Substitutions in a nanobody against a DUF4168 domain-containing protein

The target is a DUF4168 domain-containing protein from unclassified Acidithiobacillus: MAFAAMSPSPGMQSGQGQPTQPSMQEPPAPSSVGHVNAQEMKNFAASVKEIQPINQHVQAIAANKSLSKEQKQEKVRSYGKQAMAILSEHHLTPDEYNSLIHKAETDPSFAKRANAEIQKIG

The starting nanobody, numbered sequentially along its chain, is: EVQLVESGGGLVQPGGSLRLSCTTSTSLSSFDSLGWYRQAPGKQRELVASIRRNGETVYADSMKGRFTISRDNARNTVFLEMNNLTTEDTAVYYCNAREKLWEVLAVSYWGQGTQVTVSS

Modelled complex:
Amino acid sequence: MAFAAMSPSPGMQSGQGQPTQPSMQEPPAPSSVGHVNAQEMKNFAASVKEIQPINQHVQAIAANKSLSKEQKQEKVRSYGKQAMAILSEHHLTPDEYNSLIHKAETDPSFAKRANAEIQKIG
Amino acid sequence: EVQLVESGGGLVQPGGSLRLSCTTSTSLSSFDSLGWYRQAPGKQRELVASIRRNGETVYADSMKGRFTISRDNARNTVFLEMNNLTTEDTAVYYCNAREKLWEVLAVSYWGQGTQVTVSS
């Protein structure tokens, strides 16, 4: 369950069917994401919650053998723009979001905090 | 379609060693990160180790010094060397690969898992 629930489906929930999702990005300096205050955590959790269905669509697109490579790229780009708008509304840059995703995937106590905040949103 | 196949699990005595392998159906260079997770009965899945495209490795604190993640790009294989095993290492171990498709959008792939049992 933990942060695994944040990964894009069709990953596992706590095992296989949920988002444990490493988002690769350049690692930030440890001090830049070493402390995440309550508001930053809420912004992050809201972003994860709202981007989750987009990642599910993207996972399905990647697996769709009826789509050409070009069609897949265009559809993913369209969803990418939606995800960027969500981040902007929650005051996160893509780099900040990707850094927090990485932290949640590598730091179990942070993942637990993030999952708890996501559950509050419902 | 991306497939991950784990192998190398089994029964081992405390203090023993095992090497897990995960072979992917596509080039390892297509993934932003590759990793091993584990889930013990009644517990949440937890990170064991990961390796990023740039070679950076991350280990959960309890695995440091005992476990080593590595990869062989030519064979599309990720390894987990596990040494000095204890009964608390008993779990199903899962291979994970993550592919970043666009900025903040990524897909994850999981293997079916391989059982590691540490028992005297």

Every structure and every effect on binding described here comes from computation, not from an experiment.

Does changing the binder's Arg52 to Phe, Asn54 to Asp, Ala106 to Leu and Ser108 to Asn improve binding? Yes, predicted binding improves, and this becomes the running best. In CDR2, Arg52 rests against the target's His102, while the Phe ring also covers Glu105 and Thr106 on the same helix. The other substitutions leave their own contacts much as they were, and the binder's Leu101 and Leu105 give up some packing. The ring's broader fit may explain the gain, but this step does not isolate it.

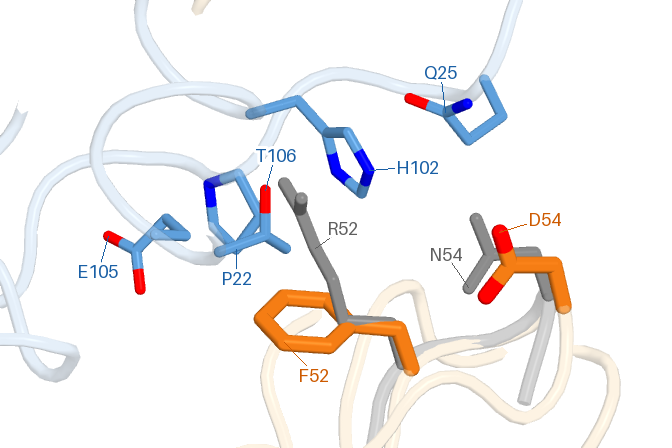
Arg52 to Phe and Asn54 to Asp near target His102, Glu105 and Thr106, with the old binder laid onto the new pose, old side chains gray, new ones orange and target residues blue. In every panel, a dashed line is a polar contact in that particular model; some don't hold up in repeat predictions, and the text doesn't count them.

Should Arg98 to Trp be considered a gain-of-binding variant? No, it loses a great deal of predicted binding. Arg98, in CDR3, forms a salt bridge with the target's Glu105. A bulky, neutral Trp cannot replace that charge pairing, which may be why the variant cannot be placed reliably on the target.

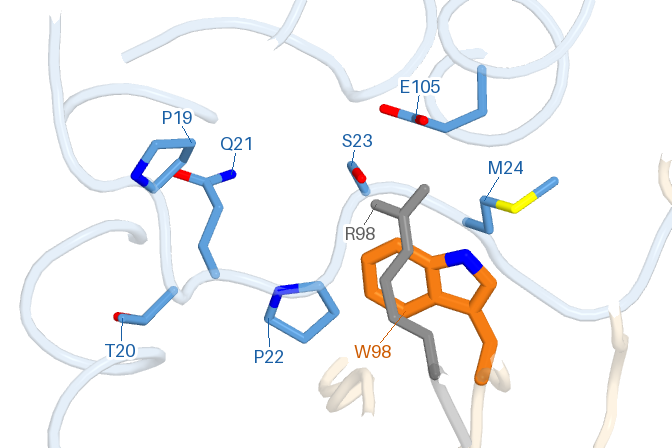
Arg98 to Trp, with target Glu105 and Pro19 through Met24.

What does Val104 to Ala do to binding strength? Computed strength falls sharply. In CDR3, Val104 nestles against the target's Leu87, Pro94 and Tyr97, whereas Ala reaches only Tyr97. A lone methyl group seems too small for this hydrophobic patch.

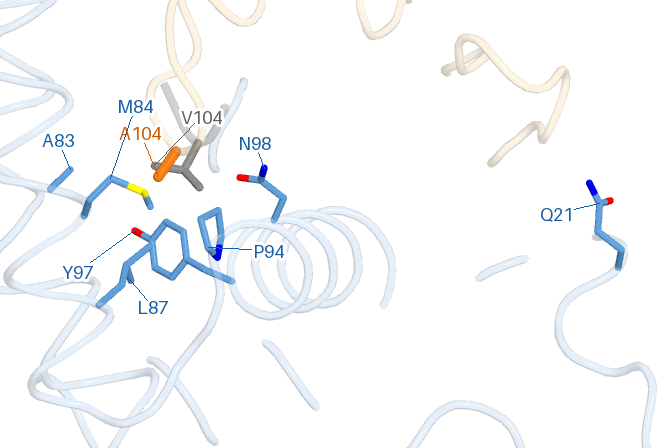
Val104 to Ala, with target Leu87, Pro94 and Tyr97.

Should Glu56 to Val go into the affinity-maturation round? Yes, it is predicted to boost binding greatly, and it joins the running best. This CDR2 position trades a hydrogen bond to the target's His102 for packing against Gln25, and keeps its contact with Thr106. The binder's Asp54 takes over the bond to His102, while its Trp102 and Glu103 gain contacts with target Arg77 and Pro94, respectively. The benefit may therefore come from the whole interface settling differently.

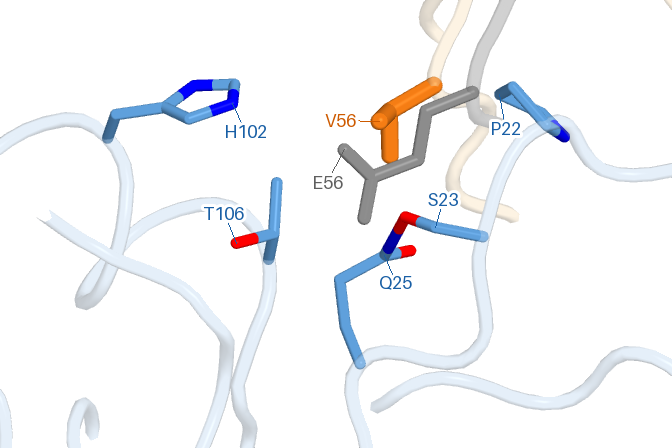
Glu56 to Val, with target Gln25, His102 and Thr106.

Is Tyr59 to Arg an improvement? No, modelled binding is about the same, so Tyr stays. This CDR2 residue only grazes the target's Ser9 and Pro10, and Arg finds no lasting partner, so there appears to be little at stake.

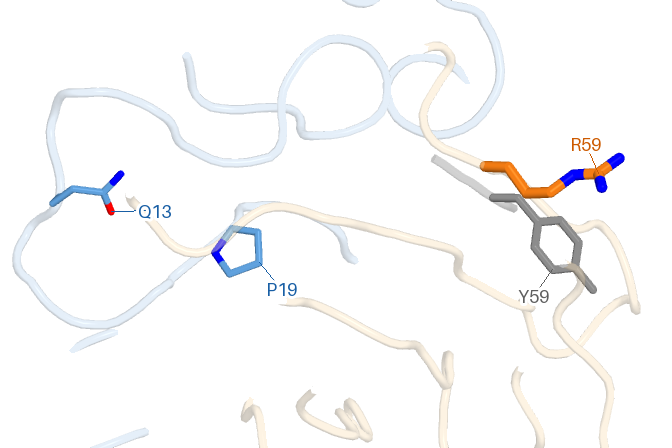
Tyr59 to Arg, with target Gln13 and Pro19.

Does Gly55 to Gln count as a gain of binding? No, the prediction is neutral, and Gly is kept. Neither residue at this CDR2 position holds a contact with the target, so the added side chain probably has nothing to offer.

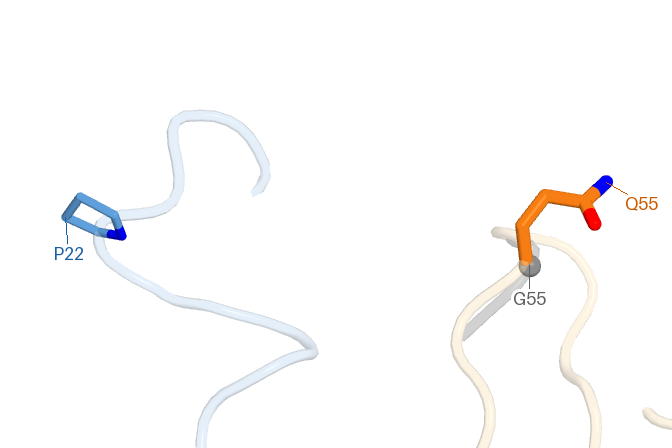
Gly55 to Gln, with target Pro22.

How do Gly55 to Thr, Tyr59 to Ala, Trp102 to Asn and Leu105 to Ile together affect binding strength? It drops steeply in the prediction, and the binder adopts a different pose. In CDR3, Trp102 lies against the target's Arg77 and Gly80, while Asn merely brushes Val76 and Gly80. Leu105 sits on target Tyr79 and Gly80, while Ile, which branches closer to the backbone, meets target Val58 instead. The two CDR2 positions have little contact to lose, making the CDR3 pair the likelier cause.

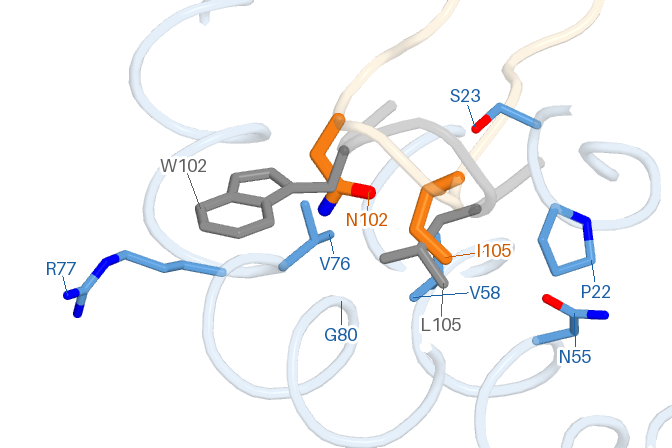
Leu105 to Ile and Trp102 to Asn, with target Val58, Val76, Arg77 and Gly80.

Is Val104 to Asp worth taking into affinity maturation? No, it is expected to undermine binding badly. Asp still reaches the target's Leu87 and Pro94 but loses the contacts Val now has with Met84 and Tyr97. The backbone hydrogen bond between binder Leu106 and target Asn55 also goes. Burying a charge in this hydrophobic patch is probably costly.

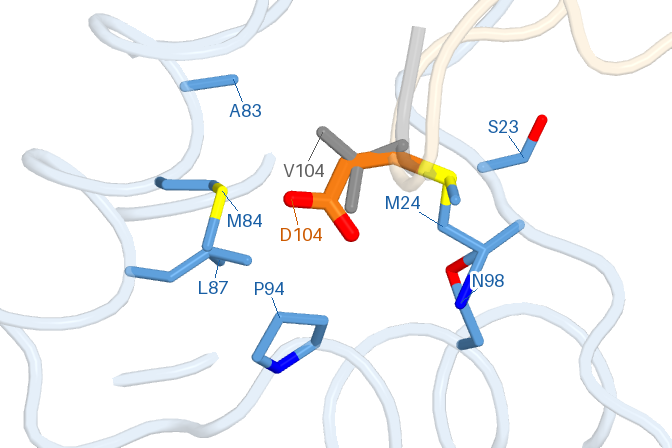
Val104 to Asp, with target Met84, Leu87 and Pro94.

Does Asp54 to Val improve binding? No, the computed result is a large regression. Val cannot make Asp's hydrogen bond to the target's His102, and the binder's nearby Phe52 and Val56 both lose their hold on Thr106. New packing by binder Val107 does not compensate, which suggests that Asp54 now helps keep CDR2 seated.

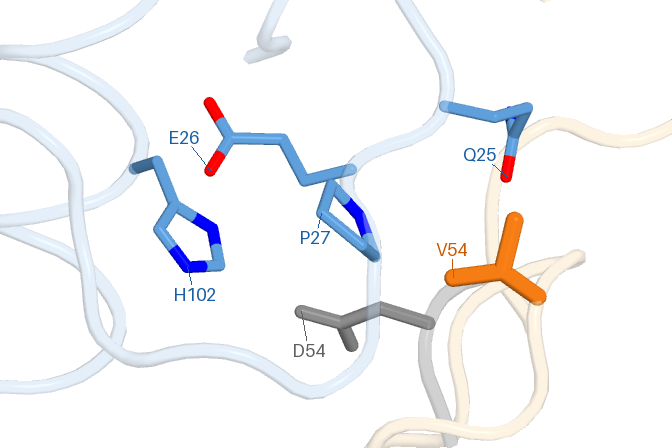
Asp54 to Val, with target Gln25 and His102.

Do Phe52 to Thr, Gly55 to Val, Val56 to Gln and Val107 to Tyr make a gain-of-binding variant? No, predicted binding is far weaker, and no dependable pose emerges. The step replaces two nonpolar side chains that cover the target's Thr106, and puts a large ring where Val107 only skims target Val58, Gln59 and Ala62. Either could hurt, but their effects cannot be separated.

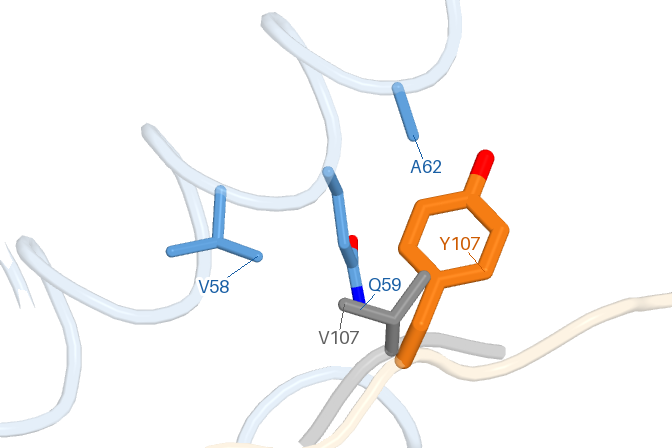
Val107 to Tyr, with target Val58, Gln59 and Ala62.

What is the impact of Thr57 to Ser, Arg98 to Lys, Val104 to Gln and Tyr109 to Phe? Modelled binding strength decreases greatly, and the binder sits differently. Lys preserves the salt bridge to the target's Glu105, Phe gains packing on target Val58 and Gln59, and position 57 stays out of contact. Gln104 makes a backbone hydrogen bond to target Asn98 but leaves the hydrophobic patch, a plausible cause given the earlier results at this position.

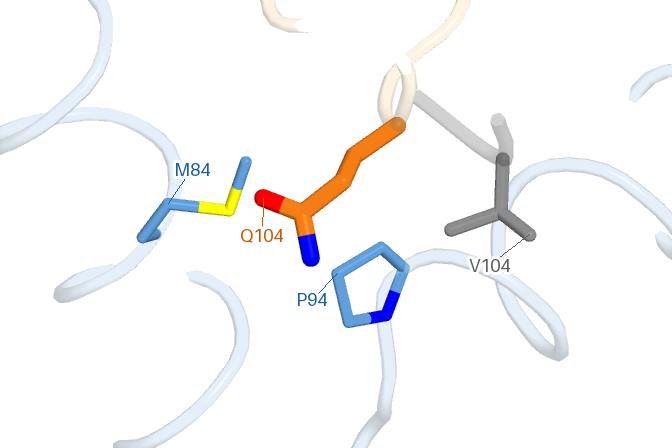
Val104 to Gln near target Met84 and Pro94, with the old binder laid onto the new pose.

Does Trp102 to Glu belong in the affinity-maturation round? Yes, it raises predicted binding and enters the running best. Glu keeps the contacts with the target's Arg77 and Gly80 and adds Val76, so a large ring appears unnecessary here. A negative charge may suit the neighborhood of Arg77, though no salt bridge is seen.

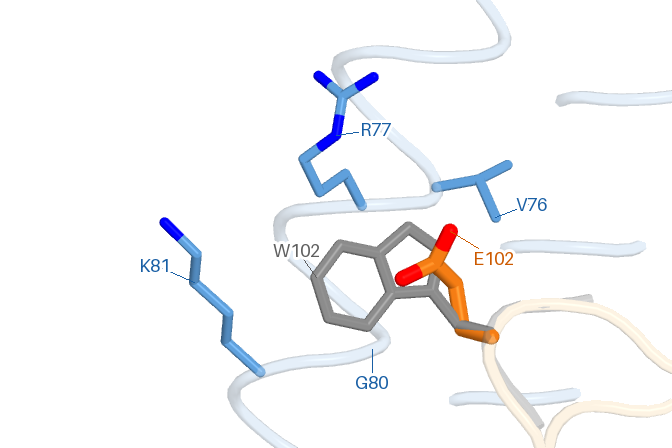
Trp102 to Glu, with target Val76, Arg77, Gly80 and Lys81.

Do Leu34 to Asn, Phe52 to Tyr, Glu103 to Leu and Leu106 to Thr add up to an improvement? No, computed binding is neither better nor worse, and the running best stands. Tyr keeps the ring's packing and adds a hydrogen bond to the target's Glu105. The binder's Leu103 and Thr106 retain backbone hydrogen bonds to target Asn98 and Asn55, respectively, and position 34 in CDR1 makes no stable contact. The contacts do not explain why the extra bonding brings no gain.

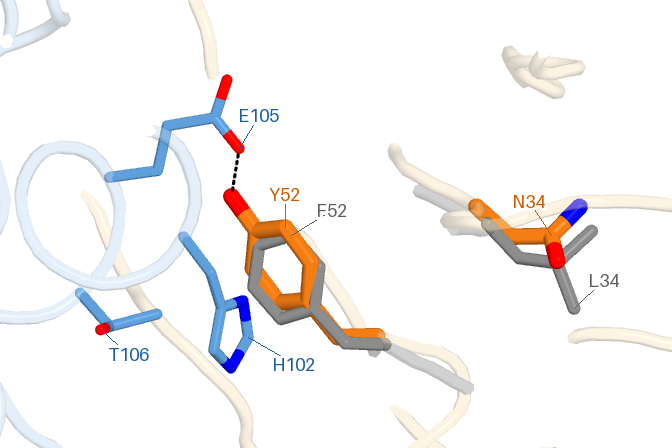
Phe52 to Tyr and Leu34 to Asn, with target His102, Glu105 and Thr106.

Does the binder gain from Asp54 to Met, Val58 to Lys, Val104 to Phe and Leu105 to Tyr? No, it is predicted to lose binding heavily, and its placement becomes uncertain. Met gives up the hydrogen bond to the target's His102, and Lys puts a charge where Val rests on target Thr106. The two larger rings may also crowd CDR3 against the target's helices, though no one substitution can be blamed.

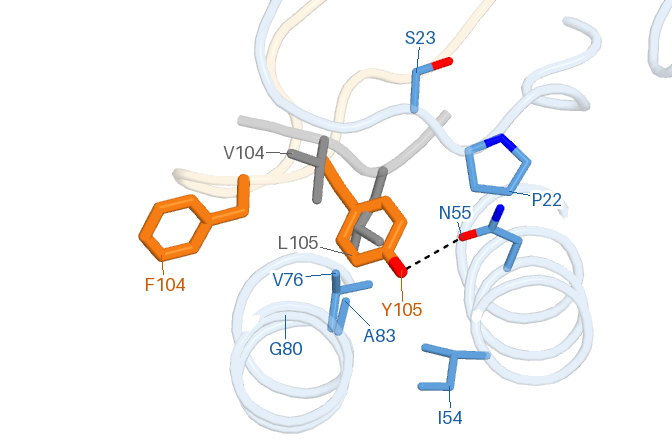
Leu105 to Tyr and Val104 to Phe, with target Ile54, Gly80 and Ala83.

How does Glu103 to Ile affect binding strength? Predicted strength is essentially unaffected, and Glu stays. Ile loses touch with the target's Pro94 but keeps the packing on Met84 and the backbone hydrogen bond to Asn98. As with Leu here, the charge seems dispensable.

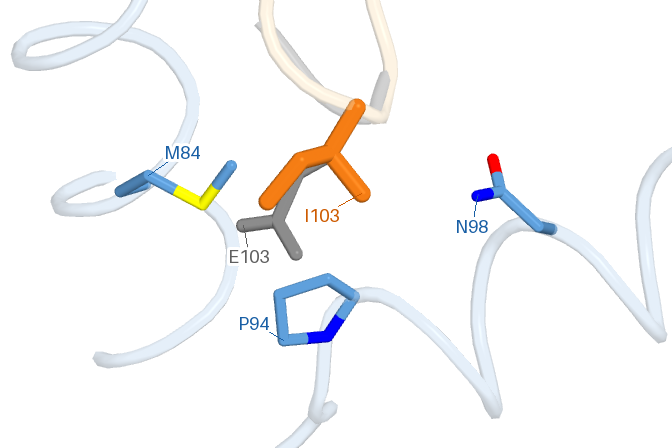
Glu103 to Ile, with target Met84, Pro94 and Asn98.

Should Val56 to Pro, Val104 to Thr, Val107 to Ile and Asn108 to Pro go forward to affinity maturation? No, together they severely weaken modelled binding. Pro56 lets go of the target's Thr106, and the more polar Thr104 loses target Met84 and Tyr97 while gaining Leu87. Ile107 packs much as Val does. Pro108, which has no backbone NH, loses the hydrogen bond to target Gln59, and the nearby bond to Asn55 disappears too. Several of these losses may contribute.

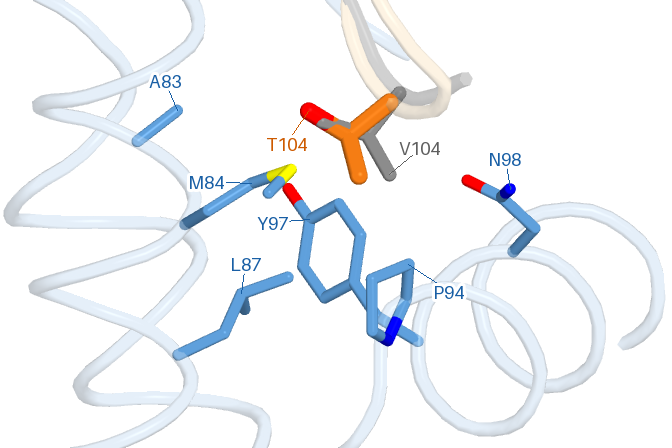
Val104 to Thr, with target Met84, Leu87, Pro94 and Tyr97.

The best design overall carries Arg52 to Phe, Asn54 to Asp, Glu56 to Val, Trp102 to Glu, Ala106 to Leu and Ser108 to Asn. It is predicted to bind far better than the start, with a confidently modelled interface. Its sequence is: EVQLVESGGGLVQPGGSLRLSCTTSTSLSSFDSLGWYRQAPGKQRELVASIFRDGVTVYADSMKGRFTISRDNARNTVFLEMNNLTTEDTAVYYCNAREKLEEVLLVNYWGQGTQVTVSS

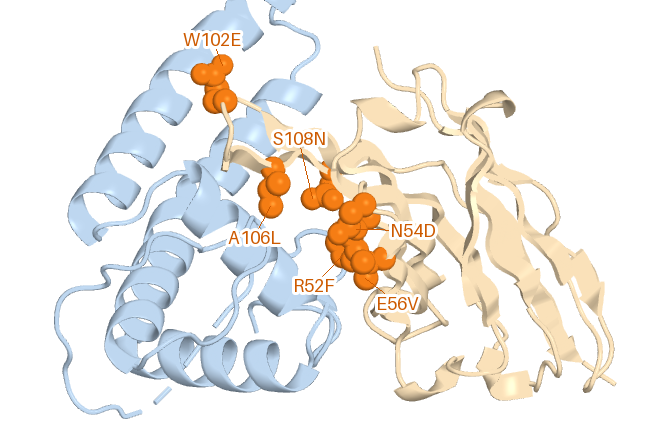
The final complex, with the target pale blue, the binder pale orange and side chains that differ from the start as orange spheres.

Against the target's His102, Glu105 and Thr106, the predictions favor a binder with an aromatic ring at 52, a hydrogen-bonding Asp at 54, a small nonpolar Val at 56 and a positive charge at 98. Further along CDR3, they favor Val104 in the hydrophobic patch around target Met84, Pro94 and Tyr97, and Glu over Trp at binder position 102. Leu105, against target Ile54, Tyr79 and Gly80, looks worth keeping, although it is never varied alone.

Binder positions 103, 106 and 108 supply backbone hydrogen bonds and appear to accept more than one side chain, while 55 and 59 offer little. The predictions argue most clearly against shrinking or charging Val104, or putting nonpolar residues in place of Asp54 or Arg98. More tentatively, they disfavor large rings at 104 and 105, and proline at 56 or 108.